The surface we are looking at belongs to a HAD family hydrolase from Deinococcus. It is built from loops, a little strand and stretches of helix, with both charged and nonpolar side chains on display. The binder covering it is a nanobody, whose three binding loops are CDR1, CDR2 and CDR3. Nothing here comes from an assay: every structure and every effect on binding is a prediction.

Here is the target: MDPEPLSRPLLVLDLDEALWLGQEDPGAPAGVRFRLRPHLGTFLERALQSYDLAVWTAATEDWMMAGLAAINEATGIDVASRAFFLWHRTRCTPTRNEWGELEWHKPARKFKARWIQRRYPQGRILVIDDRASNYATGYGHLVKVSEWQGDPQDEELLLLAEYLTLIAGVPNFRCLEKRGWRSQVKARL

And here is the starting nanobody, numbered straight along its chain rather than by an antibody scheme: QVQLVESGGGLVQAGGSLRLSCAASGSTSSYFSLGWYRQAPGKQRELVATIRSFGPPKYADSVKGRFTISRDNAKNTVYLQMNSLKPEDTAVYYCRHKQFSKYDSTEYWGQGTQVTVSS

Computed backbone of the complex, before any changes:
């Protein structure tokens, strides 16, 4: 008997320094301005063609929601309402690194919850994060992106959109070598 | 520390109007939402209206069209204009100021102001 067709994969997005920079701005209504990484709208449109979305940030819920509202205002894409889940700091594990600094890790075992596994097999969950240490126990899920520091010429999200399109049909993302993904995309172009 | 002081409550006949004010003082920073909640005797505190740092104001269904929330950033004050008041609007009204940063979020509440609507 033929196997069932692959369901849509889940793309779990990091936010700060991956999709935007949140900056203090005393002139803004909330005292904060969210600068969006270049090509974010195009990236989200392309990702939605093949992936369901979710969010996992180490920031507070309020910070997450304010930034997602800024995305909706700028792009017309309401990530907050589309996301399968919106996880924030309360789902992270606080850990101290070798210098004693507090870090907020994202334990991938939380993807094993039955309500997630009903729709998304483990091999069909992909995570985007600028910090690999966040997924120390879940490397196989990770596509690591560069930390965005405000360069308006940044093209990371365009390259990432190409890569996500290329791999969308792979049955088990955890079997792919993803550390060299940019080179794979650039060689194809 | 943020301190919130509500004013403008009182006794009013049905069909009347009141304007509540909530002045914030102390260490204020960015905010996520400012809002009004109310609690009638024996009931849970419920949302009346909120205004966020983004998006339009939101209202409980029971007050839509009658109540208007607004803010004055220069005075750090939020207002609730209550028109066409009904006896079921009788409650203690609380101001809430929710502030955020990337890694912390804190709620502040006022002491409440009584609104009583007589039939």
């Amino acid at each position: 008997m033929d196997p069932e067709p692959l369901s849509r994969p889940l793309l779990v997005l990091d936010l700060d320094e991956a999709l935007w920079l949140g900056q203090e701005d005393p002139g803004a209504p909330a005292g904060v301005r969210f600068r969006l990484r270049p090509h974010l709208g195009t990236f989200l449109e392309r990702a939605l063609q093949s992936y369901d979305l979710a969010v996992w940030t180490a920031a507070t819920e309020d910070w997450m929601m304010a930034g997602l509202a800024a995305i909706n205002e700028a792009t017309g894409i309401d990530v907050a309402s589309r996301a399968f889940f919106l996880w924030h700091r309360t789902r992270c594990t606080p850990t101290r690194n070798e210098w004693g600094e507090l870090e907020w890790h994202k334990p991938a075992r939380k993807f094993k919850a039955r309500w997630i596994q009903r729709r998304y097999p483990q091999g069909r969950i992909l995570v985007i994060d600028d910090r690999a240490s966040n997924y120390a126990t879940g490397y196989g899920h990770l596509v690591k992106v560069s930390e965005w520091q405000g360069d308006p010429q940044d093209e990371e999200l365009l390259l990432l959109a190409e890569y996500l399109t290329l791999i969308a049909g792979v049955p088990n993302f955890r079997c792919l070598e993803k550390r060299g993904w940019r080179s794979q995309v650039k060689a194809r172009l | 520390q943020v301190q919130l002081v509500e004013s403008g409550g009182g006794l009013v006949q049905a069909g009347g109007s009141l304007r509540l004010s909530c002045a914030a003082s102390g260490s204020t920073s960015s905010y996520f939402s400012l809002g009004w909640y109310r609690q009638a005797p024996g009931k849970q505190r419920e949302l009346v209206a909120t205004i966020r740092s983004f998006g339009p104001p939101k209202y409980a269904d029971s007050v839509k069209g009658r109540f208007t929330i607004s803010r004055d950033n220069a005075k750090n004050t939020v207002y609730l204009q209550m028109n066409s008041l009904k006896p079921e609007d009788t409650a203690v009204y609380y101001c809430r100021h929710k502030q955020f940063s990337k890694y912390d979020s804190t709620e502040y509440w006022g002491q409440g102001t009584q609104v009583t609507v007589s039939s």

We compare each variant with the baseline, the best design so far, and mutations are always in the binder. The starting design cannot be placed reliably on the target, so we cannot say what its residues touch.

We begin with one mutation per loop: Tyr31→Phe in CDR1, Ser53→Arg in CDR2 and Ser101→Phe in CDR3. Modeling suggests that the binder loses affinity. Its placement stays uncertain, so no contacts explain the loss.

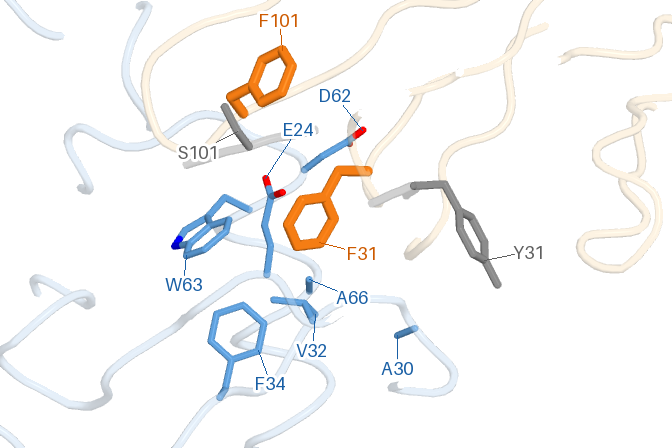
Tyr31→Phe and Ser101→Phe, with old side chains gray, new ones orange, and target residues, including Glu24, Asp62 and Trp63, blue. Only one of the repeated predictions is pictured each time, with dashes for its possible hydrogen bonds; the discussion ignores those that don't recur across predictions.

Next, Tyr31→Gly strips a ring from CDR1, while Lys102→Met removes a positive charge from CDR3. The model's output is impaired binding, again without a dependable interface to inspect.

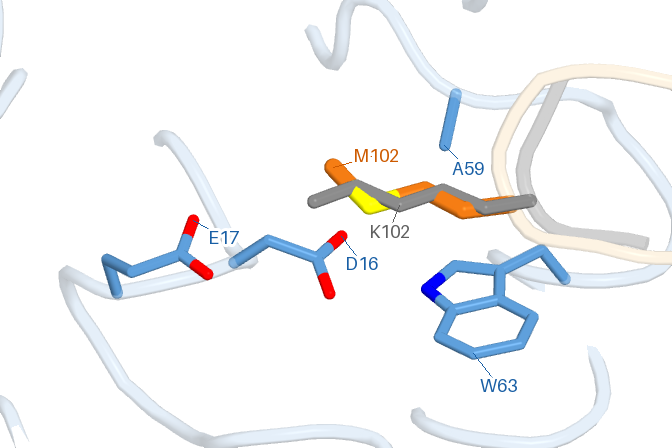
Lys102→Met, with target residues Asp16, Glu17, Ala59 and Trp63.

Now take Phe32→Tyr in CDR1 with Lys102→Ser and Ser105→Asn in CDR3, all neutral, polar replacements. The predicted grip loosens. The binder still has no settled position, and we cannot single out a cause.

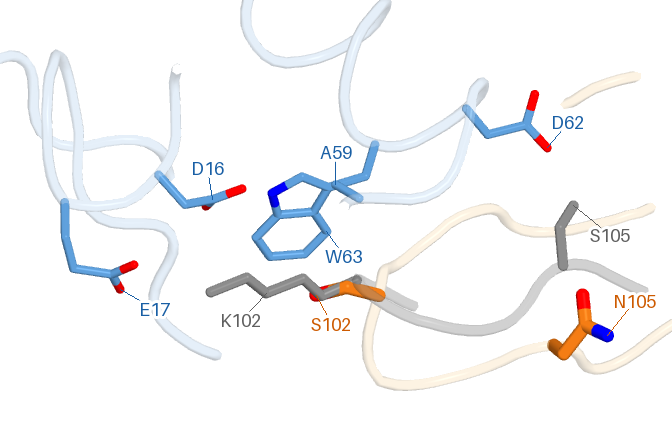
Lys102→Ser and Ser105→Asn, with target residues Asp16, Glu17, Asp62 and Trp63.

Another variant combines Ser30→Leu and Phe32→Arg in CDR1 with Phe54→Tyr in CDR2. Computed binding holds about steady. This time we can see contacts: Leu30 meets the target's Gly31, Arg32 its Asp62, and Tyr54 its Ala66 and Ala69. They bring no clear advantage, so the starting design remains the baseline.

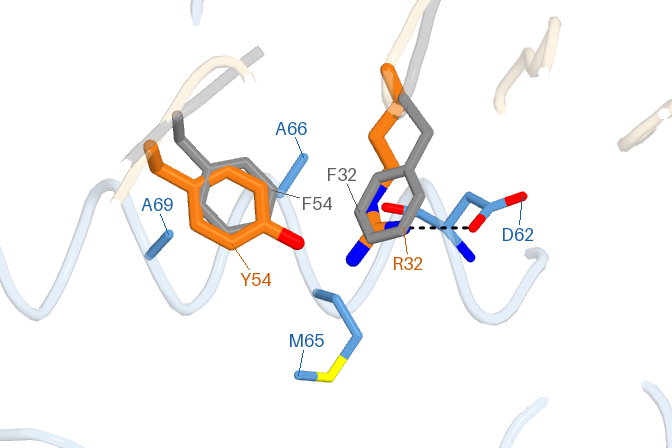
Phe54→Tyr and Phe32→Arg, with target residues Asp62, Met65, Ala66 and Ala69.

Tyr103→Arg trades an aromatic ring in CDR3 for a positive charge. Modeling suggests that affinity falls. The ring may be useful here, but without a reliable placement we cannot say how.

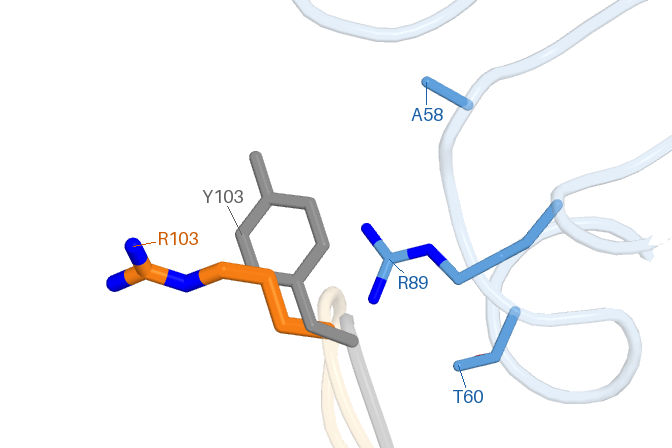
Tyr103→Arg, with target residues Ala58, Thr60 and Arg89.

Then Phe54→Ile puts a branched side chain in CDR2, and Lys102→His a shorter, mostly neutral one in CDR3. The model reports impaired binding. The interface is again undefined, leaving the reason open.

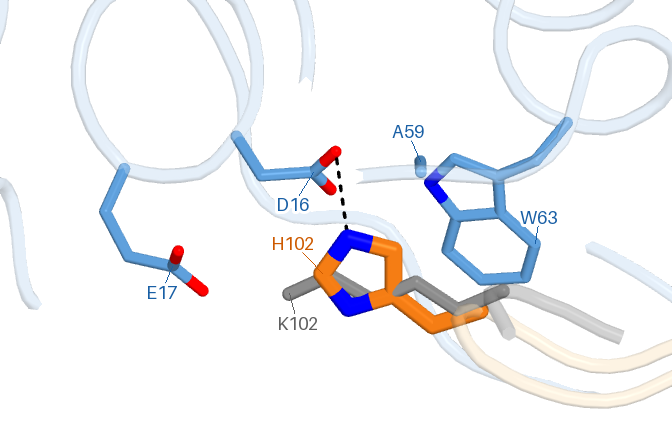
Lys102→His, with target residues Asp16, Glu17, Ala59 and Trp63.

Still working from the start, consider Tyr31→Lys, Ser53→Phe and Lys102→Arg, one in each loop. The predicted grip tightens, and this becomes the baseline. Lys31 forms a salt bridge with the target's Glu24, and Phe53 rests on its Ala30. Arg102 lies against the target's Asp16 and Trp63, makes salt bridges with Asp16 and Glu17, and hydrogen-bonds to Thr60, backbone to backbone. Arginine's broad, charged tip plausibly suits these neighboring acids, although the three mutations share the credit.

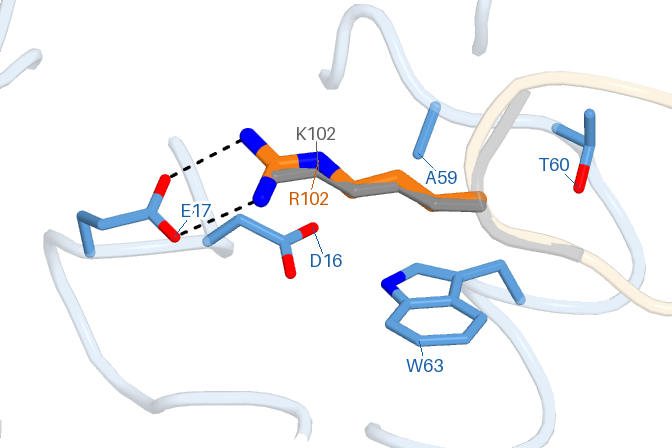
Lys102→Arg, with target residues Asp16, Glu17, Thr60 and Trp63.

In this baseline's CDR3, Phe100 sits among the target's Ala30, Val32, Asp62, Trp63 and Ala66, while Tyr103 leans on its Arg89. With Phe100→Ile and Tyr103→Leu, computed binding deteriorates sharply. The binder no longer settles anywhere convincingly. Smaller, branched side chains probably cannot replace the flat face of one or both rings.

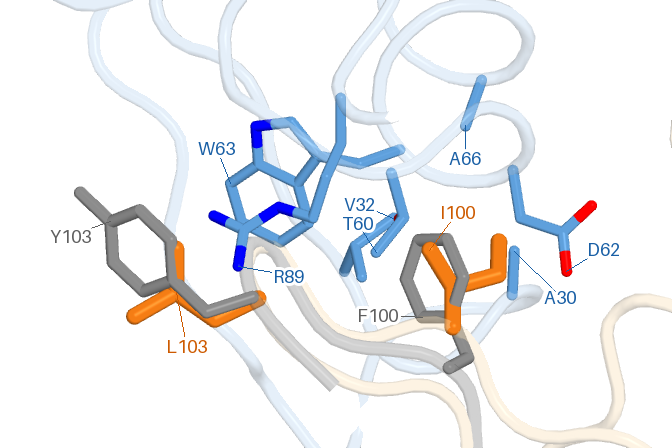
Phe100→Ile and Tyr103→Leu, with target residues Ala30, Val32, Trp63, Ala66 and Arg89.

Now Ser33→Asn in CDR1 comes with Gln99→Val in CDR3. The serine only grazes the target's Asp62, and the glutamine has no lasting contact. Modeling suggests a large gain in affinity, and both mutations are carried forward. Asn33 hydrogen-bonds to the target's Asp62, while Val99 still has no regular partner. Elsewhere, the binder's Phe54 leaves the target's Met65 and picks up Pro29 and Phe34. Asparagine's longer reach may help, and valine may steady CDR3, but their effects are not separated.

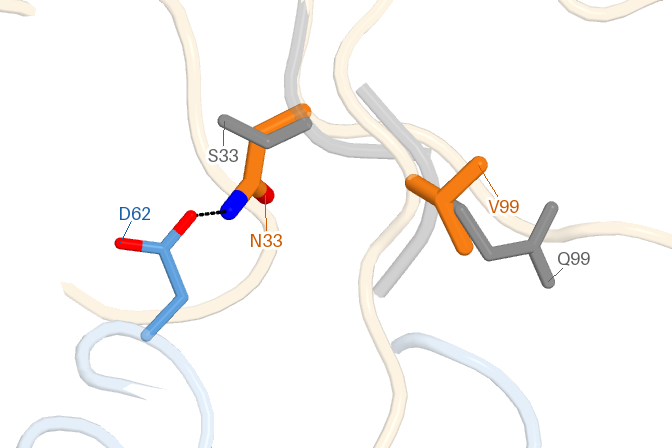
Ser33→Asn and Gln99→Val, with target residue Asp62.

Arg52→Asn shortens and neutralizes a CDR2 side chain that just brushes the target's Asp62. The model's output is improved binding, so the baseline moves again. Asn52 makes no persistent contact with the target, so contacts do not explain the gain. Perhaps a long, flexible arginine is a burden when it engages so little.

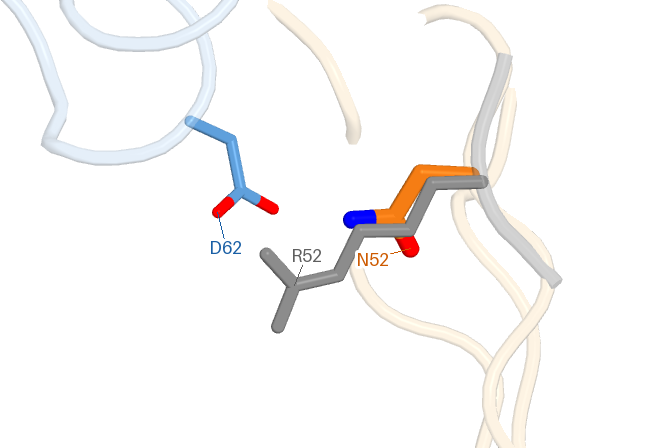
Arg52→Asn, with target residue Asp62.

Further along CDR2, Phe54→Arg replaces a ring that lies against the target's Pro29, Val32, Phe34 and Ala66. The predicted grip loosens greatly. Arg54 touches the target's Ala66 and Ala70 and forms a salt bridge with its Glu73, but abandons the rest of the nonpolar patch. The new charge pair apparently cannot repay that lost burial.

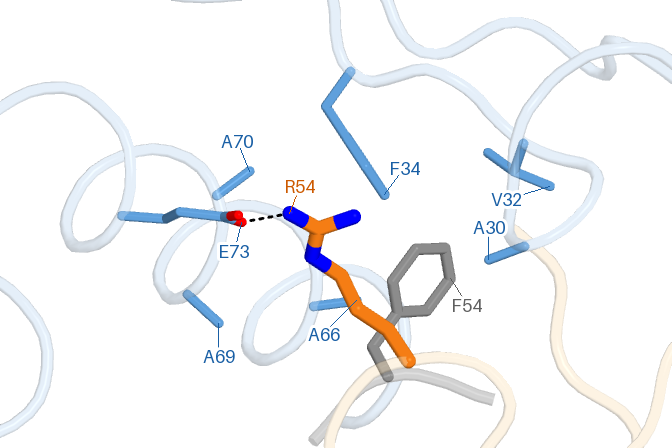
Phe54→Arg, with target residues Val32, Phe34, Ala66, Ala70 and Glu73.

Back in CDR3, we have Phe100→Trp, Arg102→Ser and Tyr103→Glu. On the target, the phenylalanine touches Ala30, Asp62, Trp63 and Ala66, the arginine Asp16, Glu17, Thr60 and Trp63, and the tyrosine Arg89. Computed binding deteriorates severely, and the placement becomes unreliable. Serine cannot make arginine's salt bridges, tryptophan may crowd its site, and glutamate offers no ring; any of these could contribute.

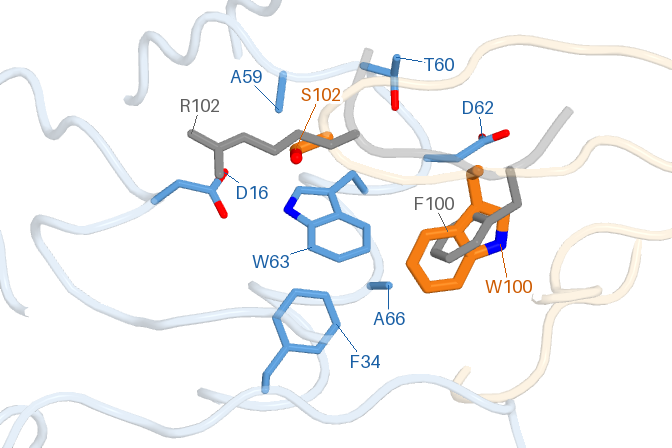
Arg102→Ser and Phe100→Trp, with target residues Asp16, Phe34, Asp62, Trp63 and Ala66.

The next variant carries Phe53→Gln, Ser101→Ala and Tyr103→Trp. In the baseline, Phe53 covers the target's Pro29 and Ala30, Ser101 makes a backbone hydrogen bond with its Thr60, and Tyr103 meets its Arg89. Modeling suggests a large loss of affinity. No trustworthy arrangement remains, so lost nonpolar contact at 53 or excess bulk at 103 are only possibilities.

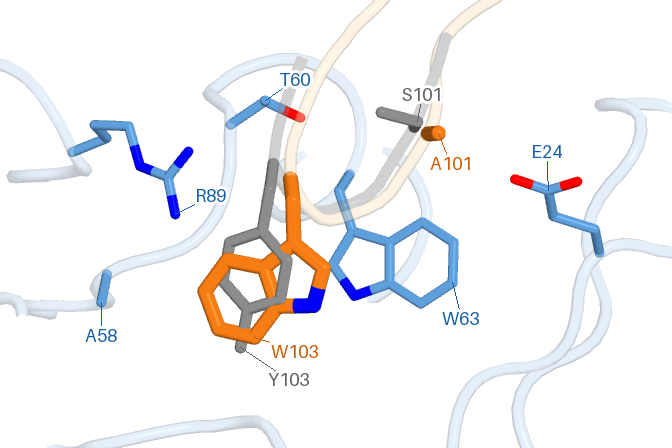
Tyr103→Trp and Ser101→Ala, with target residues Ala58, Thr60, Trp63 and Arg89.

Phe54→Trp enlarges the CDR2 ring facing the target's Pro29, Val32, Phe34 and Ala66. The model reports essentially unaltered binding, and the baseline keeps phenylalanine. Trp54 lies instead along the target's Asp62, Met65, Ala66 and Ala69. Unlike arginine, a large aromatic side chain seems able to recover on the helix what it gives up elsewhere.

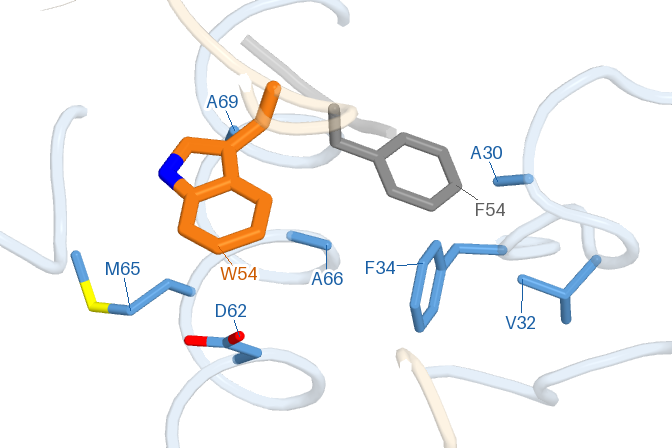
Phe54→Trp, with target residues Val32, Phe34, Asp62, Met65, Ala66 and Ala69.

Ser105→Asn alters a CDR3 residue resting on the target's Thr60. The predicted grip neither tightens nor loosens appreciably, and serine stays. Asn105 keeps that contact, though the binder's Phe54 slips off the target's Pro29, and the binder's Lys98 no longer presses against the target's Asp62. Either small polar side chain appears acceptable here.

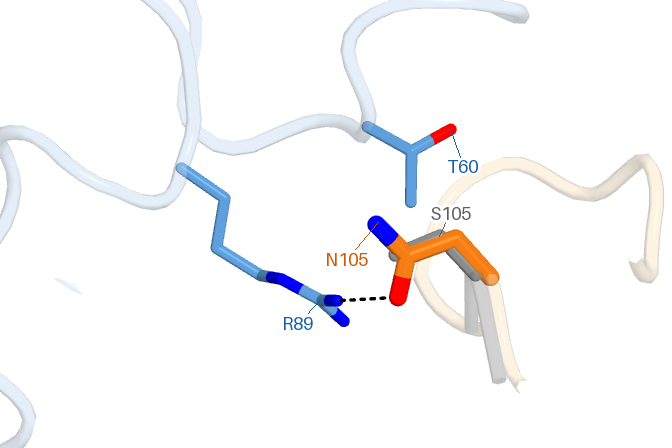
Ser105→Asn, with target residues Thr60 and Arg89.

Now consider Phe53→Arg, Phe54→Ala and Arg102→Ala. Between them, the two rings cover the target's Pro29, Ala30, Val32, Phe34 and Ala66, while Arg102 pairs with its Asp16 and Glu17. Computed binding falls far below the baseline. Arg53 touches the target's Ala30 and hydrogen-bonds to its backbone, but Ala54 scarcely reaches that residue. Ala102 keeps the backbone bond to the target's Thr60 and contact with its Trp63, without the salt bridges. Losing nonpolar cover and charge pairing together is the likely cost.

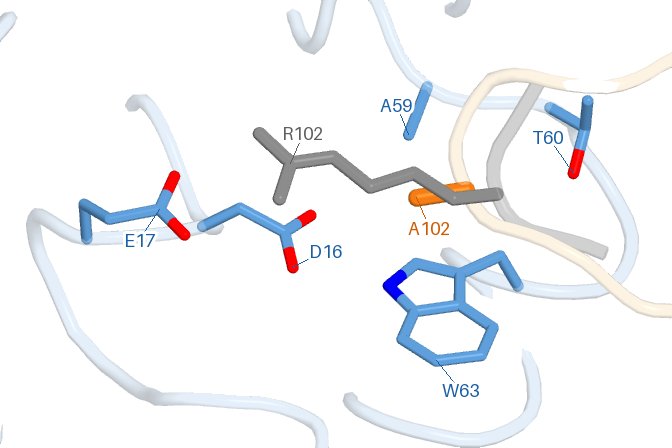
Arg102→Ala, with target residues Asp16, Glu17, Thr60 and Trp63.

Asp104→Tyr replaces a CDR3 acid that only skims the target's Thr60. Modeling suggests that affinity drops steeply. Tyr104 makes just glancing contact with the target's Thr60 and Arg89, yet other binder residues shift: Phe54 exchanges the target's Pro29 and Phe34 for Ala30 and Ala69, and Ser105 leaves the target's Thr60 to hydrogen-bond with its Asp62. The aspartate may therefore help hold CDR3 in a shape that seats the whole binder.

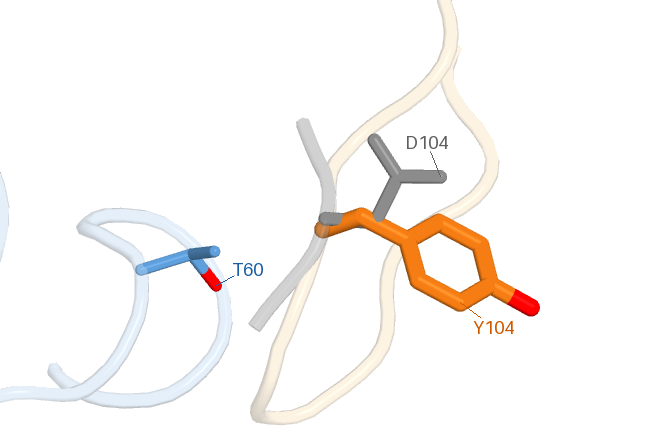
Asp104→Tyr, with target residue Thr60.

The best design overall carries Tyr31→Lys, Ser33→Asn, Arg52→Asn, Ser53→Phe, Gln99→Val and Lys102→Arg. It is predicted to bind far better than the start, with a confidently modeled interface.

Here is its sequence: QVQLVESGGGLVQAGGSLRLSCAASGSTSSKFNLGWYRQAPGKQRELVATINFFGPPKYADSVKGRFTISRDNAKNTVYLQMNSLKPEDTAVYYCRHKVFSRYDSTEYWGQGTQVTVSS

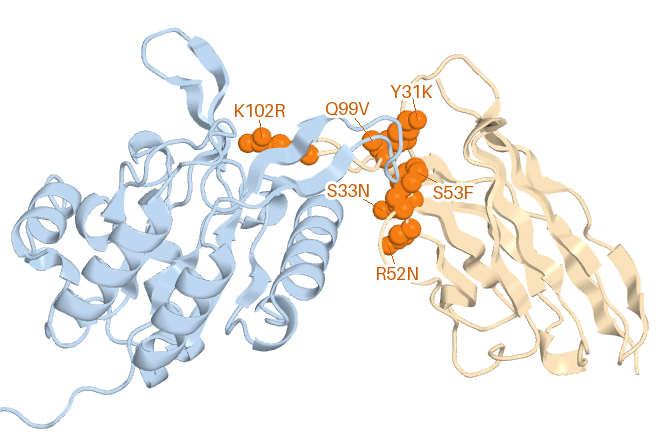
The whole final complex, with the target pale blue, the binder pale orange, and side chains that differ from the start as orange spheres.

So what does this target want? The predictions favor aromatic rings at binder positions 53, 54 and 100, covering the target's nonpolar Pro29, Ala30, Val32, Phe34, Trp63 and Ala66. Phenylalanine serves at all three, and tryptophan is tolerated at 54. They favor arginine at 102 for the target's Asp16 and Glu17, and tyrosine at 103 against its Arg89. The target's Asp62 takes a hydrogen bond from the binder's Asn33 and a salt bridge from Lys98, while the target's Thr60 meets the CDR3 backbone and a small polar residue at 105. Several of these preferences rest on mutations made together.

Away from the main contacts, the predictions favor asparagine over arginine at binder position 52, and keeping aspartate at 104. They argue against arginine at 54, even with a salt bridge on offer, against combinations that strip away the rings or Arg102, and against assuming that a residue is free to change because it hardly touches the target.